# Designing a minibinder against bacterial 2-amino-4-hydroxy-6-hydroxymethyldihydropteridine pyrophosphokinase

Target sequence: MHTVYLSLGSNIGNRKRAMREAIEKIGKEIGPVIRQSSLLETAPWGFESPNMFLNACVCVETDLPPRRLLDATQRIERDMGRLSKSTDGQYHDRIIDIDILLYDAVKVNEPDLQIPHPLMYERDFVMTPLQEVLVEK

Starting binder: NKFDFLKKYTIEEAKELIRRLMKSRPPDKDGIYKVRLPNGEILRLNKAEYIQAKAEVIEKLLAKQ

Backbone model:
């Protein structure tokens, strides 16, 4: 049993429904969600989009090892992103993004899997909701 | 290690420090993040040290679990 922290982002369509659906799928496919942050609305930073983001973090207990956890998060993203994108091909506007932030106190450094997530410390839209779920009082 | 003082912090002090680290943005014109510690001292951090401070605080918080 491992404690993992996931970042969730949604910036297209019914963002609140997408967040709820993603958390339900995480609970079914990855493991019980033991803590969930508030939803944080932010302007898109680092790319152009007319859509505001909703961001959250969840704390999840799982038996999945890190590589299988990555596979599961990517599967959930694909399943929820099955709706056709517009012909403009803008993949950074997504129904849901799920990033692995932390996996216990473990460090992983592989080409397509880095834990702790290398950019999380610089991203307020990650760090703010992450602070809410790091430690339960 | 510049952050060895964290070994003596309570979980509540560590949580407050991460809040203060977040509030120290943006850095000054020299790229220095100024962080006021609970004891009143001002910690001056370059970008790499700022990132390391957050990482050290999170590692401490994770170790409680």
């Amino acid at each position: 049993m491992h404690t993992v922290y996931l970042s969730l982002g949604s910036n297209i369509g019914n963002r609140k429904r997408a967040m709820r659906e993603a958390i339900e799928k995480i609970g079914k496919e990855i493991g019980p969600v033991i803590r969930q942050s508030s939803l944080l609305e932010t302007a898109p930073w680092g790319f152009e989009s007319p859509n505001m983001f909703l961001n959250a973090c969840v704390c999840v207990e799982t038996d999945l090892p890190p590589r299988r956890l990555l596979d599961a998060t990517q599967r959930i993203e694909r399943d929820m992103g099955r709706l056709s994108k517009s012909t403009d091909g803008q993949y950074h506007d997504r129904i849901i993004d799920i990033d692995i932030l932390l996996y216990d106190a473990v460090k992983v450094n592989e080409p397509d899997l880095q834990i702790p997530h290398p950019l999380m410390y610089e991203r307020d839209f990650v760090m703010t909701p992450l602070q809410e779920v790091l430690v339960e009082k | 290690n510049k952050f060895d003082f964290l070994k003596k912090y309570t979980i509540e002090e560590a949580k407050e420090l991460i809040r203060r680290l977040m509030k120290s943005r943006p850095p000054d014109k020299d790229g220095i993040y100024k962080v006021r510690l609970p004891n009143g001292e001002i910690l001056r951090l370059n970008k790499a040290e700022y990132i390391q401070a957050k990482a050290e605080v999170i590692e401490k918080l994770l170790a409680k679990q």

The structures and binding effects here are all model predictions, and experiments might show something different.

## 1. E12D/I51V/Q65F

If E12D/I51V/Q65F is applied to the starting binder, predicted binding stays about flat. Binder position 12, in helix 2, makes no steady contact as either acid. In helix 3, I51 lies against the target's Y121 and E122, while the shorter valine reaches only E122. At the binder's C-terminus, Q65 hydrogen-bonds to the backbone of target L134, and phenylalanine finds nothing lasting in its place. These losses seem to cost little, and the starting design remains the baseline.

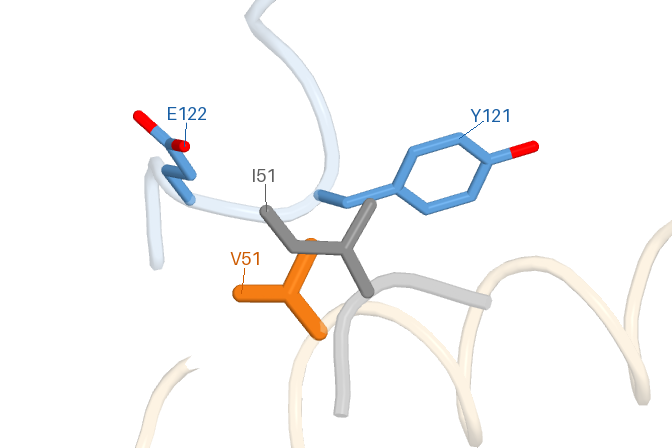
I51V beside target Y121 and E122, with the old side chain in gray, the new one in orange and the target's residues in blue. The close-ups each come from a single predicted structure, whose polar contacts are dashed; only those that persist from model to model count as bonds in the text.

## 2. I51T/I58T

Here's what I51T/I58T does to the binder: it raises predicted affinity. Both swaps put a smaller, more polar side chain on helix 3 while keeping the β-branch. T51 holds on to target Y121 and lets go of E122. I58 spans the target's L102, Y121, M127 and L134, whereas T58 rests on Y121 alone.

Giving up hydrophobic contact is an odd way to improve, but other binder residues move in: R19 meets target V135, M22 meets T128 and K54 meets M127, although the salt bridge from E59 to target K107 goes. Perhaps less bulk lets the helices seat differently. Neither swap can take the credit alone, and both enter the new baseline.

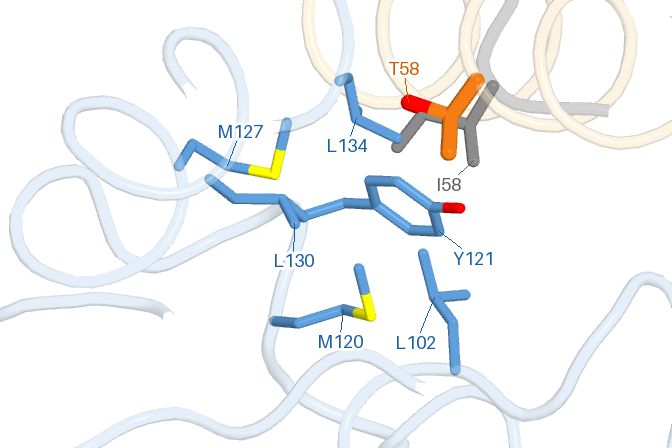
I58T among target L102, M120, Y121, M127, L130 and L134.

## 3. M22F/R25K/E59P

Introduced into this binder, M22F/R25K/E59P is a predicted setback for binding. M22, in helix 2, lies across the target's M127, T128 and Q131. The phenylalanine trades T128 for L130 and L134, and the pose shifts. In the following loop, R25 forms a salt bridge with target D124 and a hydrogen bond to T128, and lysine keeps neither despite its charge. Proline removes E59's glancing contact with target K107 and may strain helix 3.

Binder S24 picks up D124 and I18 settles on V135, evidently without making up the difference. Any of the swaps could be responsible, and none is kept.

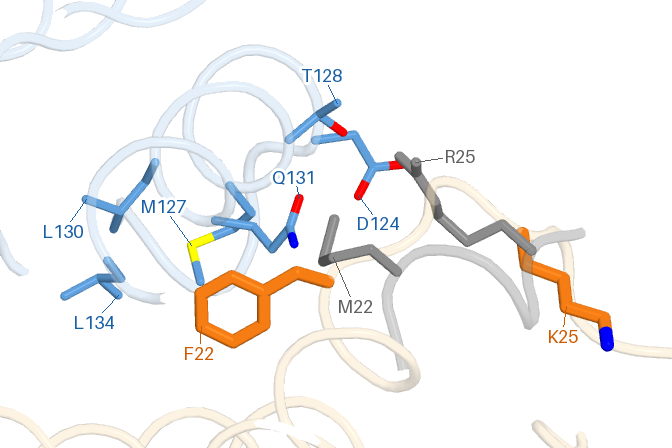
M22F and R25K with target D124, M127, T128, L130, Q131 and L134.

## 4. R25Q/Q65H

The computed verdict on R25Q/Q65H is that it is probably neutral. Glutamine at binder position 25 gives up the salt bridge and the bond to target T128, but still leans on D124 and hydrogen-bonds to it. A neutral donor may therefore be enough here. Q65, which in this baseline bonds to the target's strand residue Y5, becomes a histidine with no steady partner, again suggesting that the terminus contributes little. The baseline stands.

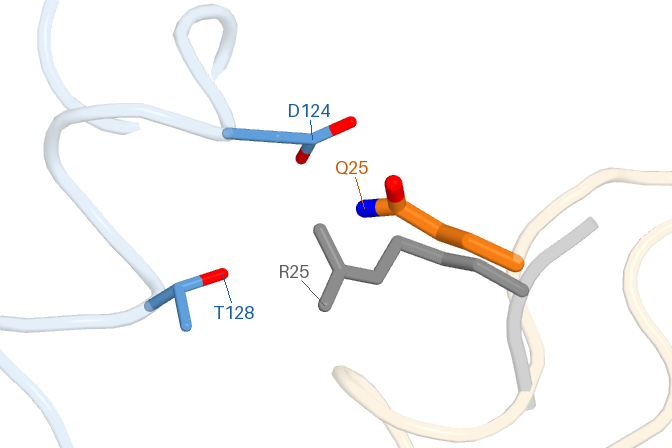
R25Q next to target D124 and T128.

## 5. K15L/R19I

The K15L/R19I variant is predicted to bind the target far worse. In the baseline, these helix 2 residues both lay their long side chains against target V135, and K15 also pairs with E136. The variant has no reliable docking arrangement, so its contacts can't be read. Hydrophobic replacements might seem to suit a valine, but they sacrifice reach and positive charge beside an acidic residue, which may be the trouble. Both swaps are dropped.

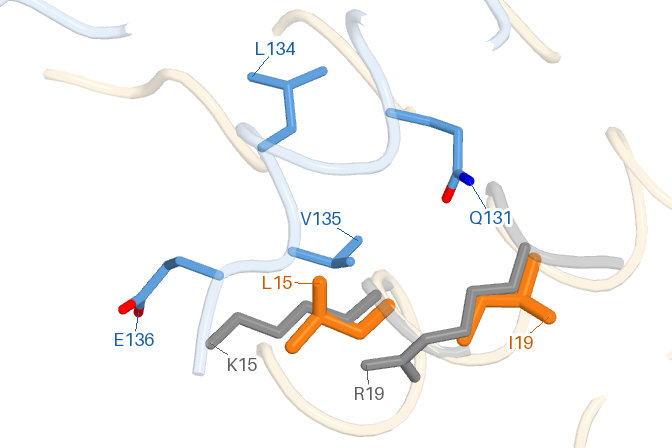
K15L and R19I, laid onto the earlier design's pose, with target Q131, L134, V135 and E136.

## 6. I18L

The modelled complex with the I18L variant is about as tight as the baseline's. I18, in binder helix 2, only grazes the target's M127, Q131 and V135. Leucine branches farther from the backbone and makes firmer contact with Q131, but binder K54 loses its contact with M127. Gain and loss may cancel, and the baseline keeps isoleucine.

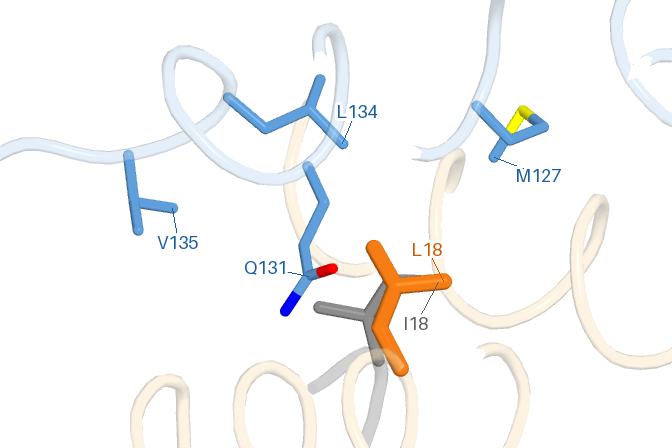
I18L facing target M127, Q131, L134 and V135.

## 7. K54L

With K54L applied, binding is expected to stay about level. The lysine in binder helix 3 is busy: it lies against target Y121 and M127, hydrogen-bonds to the Y121 backbone and forms a salt bridge with D124. Leucine retains only the packing on Y121.

Elsewhere, binder K15 bonds to the backbone of target V135, E59 regains K107 and L62 meets Y5, which may compensate. The lysine's polar contacts appear dispensable, at least with leucine in its place, but the baseline is unchanged.

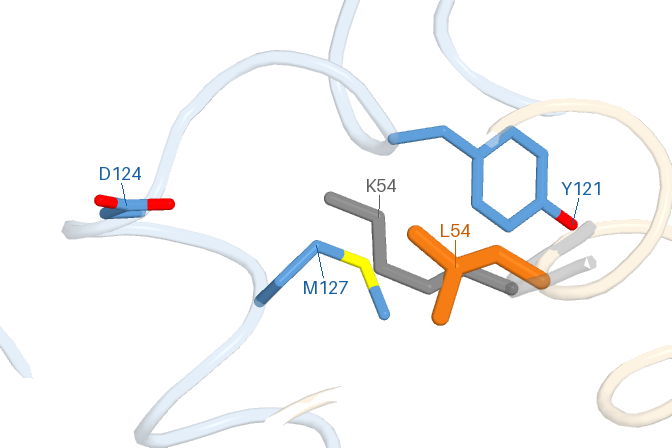
K54L with target Y121, D124 and M127.

## 8. T58S

T58S sharply lowers the binder's predicted affinity. Threonine sits against target Y121, and with serine the model no longer places the binder with any certainty. The only difference is a methyl group, and with it the β-branch. Since the design also docks with isoleucine here, I infer that position 58 needs some branched, nonpolar bulk against the tyrosine. T58 stays.

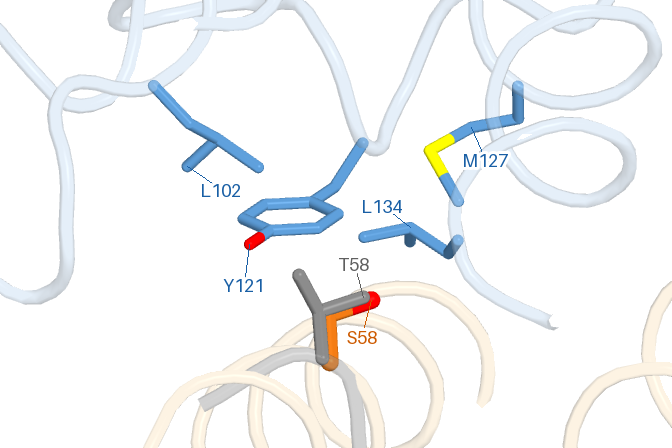
T58S among target L102, Y121, M127 and L134.

## 9. I18V/Q65W

In this binder, I18V/Q65W is a step backward for predicted binding. Valine at 18 settles on target V135 but no longer brushes M127 or Q131, and tryptophan at 65 loses the bond to Y5 without finding another partner. Binder M22 also leaves target T128, and R25 loses both its packing and its salt bridge with D124, while E59 regains K107.

Other substitutions at 65 were tolerated, so I lean toward the shortened side chain at 18 as the cause, though this candidate can't separate them. Neither is carried forward.

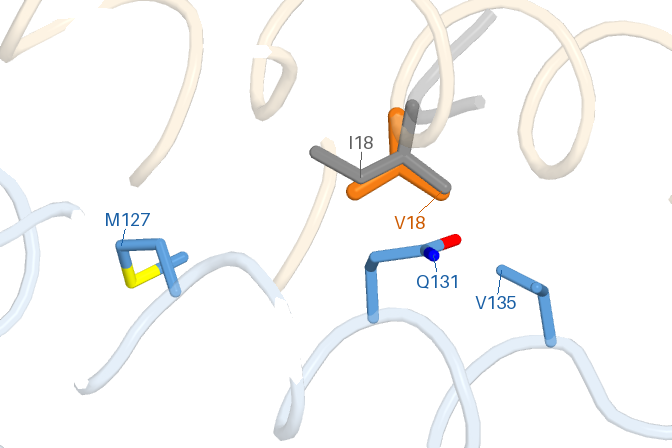
I18V near target M127, Q131 and V135.

## 10. T51S

For T51S, the prediction is probably a neutral change. Serine still lies against target Y121, as threonine does, and adds a hydrogen bond to its backbone. The same loss of a methyl that is so costly at binder position 58 hardly registers here, suggesting that 51 depends much less on bulk. The baseline keeps threonine.

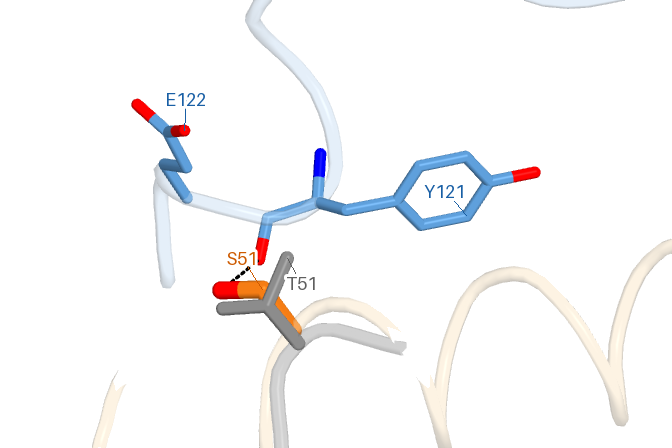
T51S beside target Y121 and E122.

## 11. I18V/R25E/K54E

The I18V/R25E/K54E variant binds far worse in the prediction, with no dependable pose. Binder R25 and K54 both form salt bridges with target D124 in the baseline, and turning them into glutamates surrounds that aspartate with like charge. Each position has tolerated an uncharged residue, so repulsion is a likelier explanation than missing salt bridges. I18V, which shortens a side chain that skims target M127, Q131 and V135, may add to the damage. All are discarded.

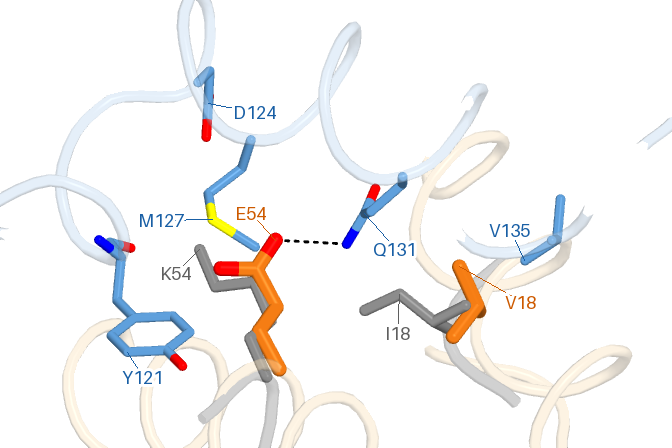
K54E and I18V with target Y121, D124, M127, Q131 and V135.

## 12. K15L/K54F

The complex with the K15L/K54F variant is predicted to be far weaker than the baseline's, and its geometry is unresolved. Leucine at binder position 15 cannot pair with target E136. Phenylalanine at 54 gives up the polar contacts to D124 and the Y121 backbone, and puts a rigid ring beside Y121 and M127. K15L has now appeared in two collapses, which makes it a suspect, although never on its own. The baseline stands.

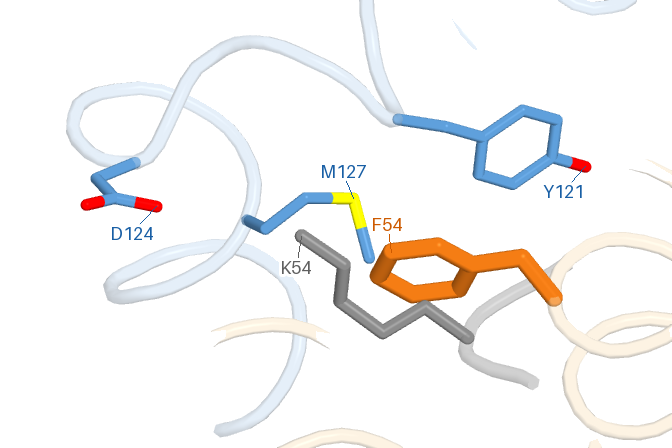
K54F with target Y121, D124 and M127.

## 13. R19W/K54S

If R19W/K54S is applied, computed binding falls steeply, and again no trustworthy pose emerges. Tryptophan replaces the flexible binder arginine lying on target V135 with a broad ring. Serine at 54 is probably too short to cover target Y121 and M127 as lysine does. Since leucine is tolerated at 54, any harm from serine more likely reflects lost bulk than lost charge. The two effects can't be untangled, and neither swap is kept.

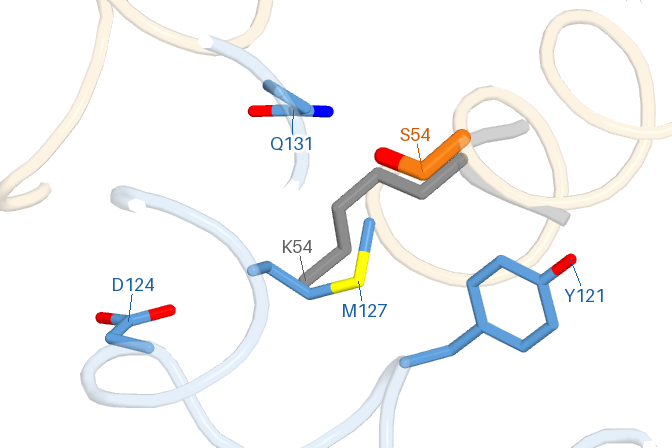
K54S with target Y121, D124, M127 and Q131.

## 14. L61I

What L61I does to this binder is raise its predicted affinity. Position 61, late in helix 3, only grazes target L134 as either leucine or isoleucine. Binder E59 regains its salt bridge with target K107, while M22 loses T128. These contacts don't really explain the gain, though a small adjustment of the helix is possible. L61I joins the baseline.

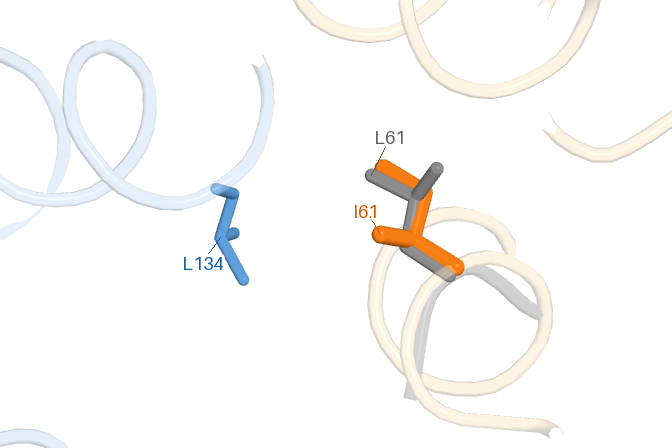
L61I beside target L134.

## 15. I18L/K54L/K64L

Introduced together, I18L/K54L/K64L is a predicted improvement for binding. Where binder I18 skims the surface, L18 sits firmly on target Q131, L134 and V135. L54 gives up the lysine's bond to the Y121 backbone but keeps both Y121 and M127, a good match for an aliphatic side chain. At the end of helix 3, K64 just brushes target T3, and L64 has no steady contact. Binder R19 also gains a hydrogen bond to the V135 backbone, and M22 recovers T128.

I18L and K54L were each neutral on the previous baseline, so the benefit may come from their combination, from the presence of I61, or indirectly from K64L. All three enter the baseline.

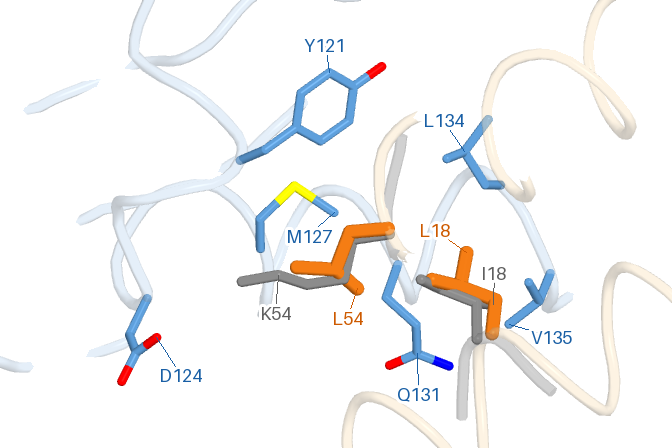
K54L and I18L with target Y121, D124, M127, Q131, L134 and V135.

## 16. L54Y/A63T

The computed verdict on L54Y/A63T is probably a worse binder. Tyrosine at binder position 54 keeps the leucine's contacts with target Y121 and M127 and adds a hydrogen bond to the M127 backbone. However, binder M22 loses M127, and T58 moves from Y121 to L134, suggesting that the ring crowds its neighbors out of useful contacts. Position 63 barely reaches target A105 as either residue, though threonine is less comfortable in a helix and could contribute. Both swaps are dropped.

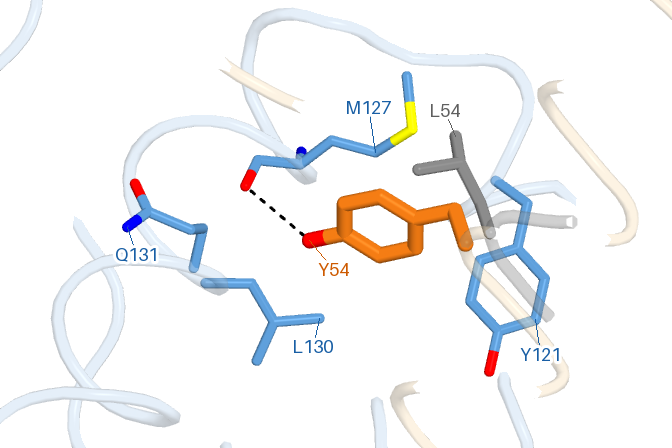
L54Y with target Y121, M127, L130 and Q131.

## The final design and what the target wants

The best design is candidate 15, which carries I18L/I51T/K54L/I58T/L61I/K64L. It is predicted to bind far better than the starting binder, with a confidently modelled interface.

Final binder: NKFDFLKKYTIEEAKELLRRLMKSRPPDKDGIYKVRLPNGEILRLNKAEYTQALAEVTEKILALQ

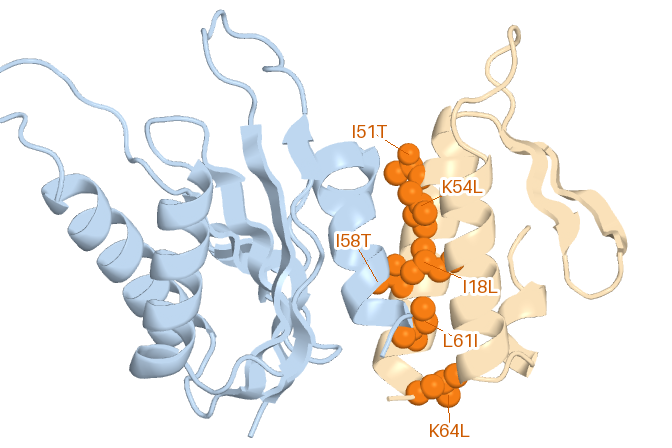
The whole final complex, with the target in pale blue, the binder in pale orange and the side chains that differ from the start as orange spheres.

The predictions favor modest side chains around target Y121, supplied by binder T51, L54, A55 and T58 on helix 3. Position 51 accepts serine, but 58 appears to need at least threonine's bulk. Position 54 suits leucine or lysine, while aromatic, acidic and very small residues there appear only in weaker candidates. Farther along, the favored design has E59 paired with target K107, isoleucine at 61, and L62 against the target's Y5, L102 and A105. Position 65 seems to matter little.

On helix 2, the predictions favor leucine at 18 and flexible methionine at 22, which together cover target M127, T128, Q131, L134 and V135. They also favor keeping the long, basic K15 and R19 beside V135, and arginine or glutamine at 25 to engage D124. The things to avoid, mostly inferred from combined swaps, are acids facing D124, hydrophobic replacements at 15 and 19, valine at 18, and large rings where the binder meets M127.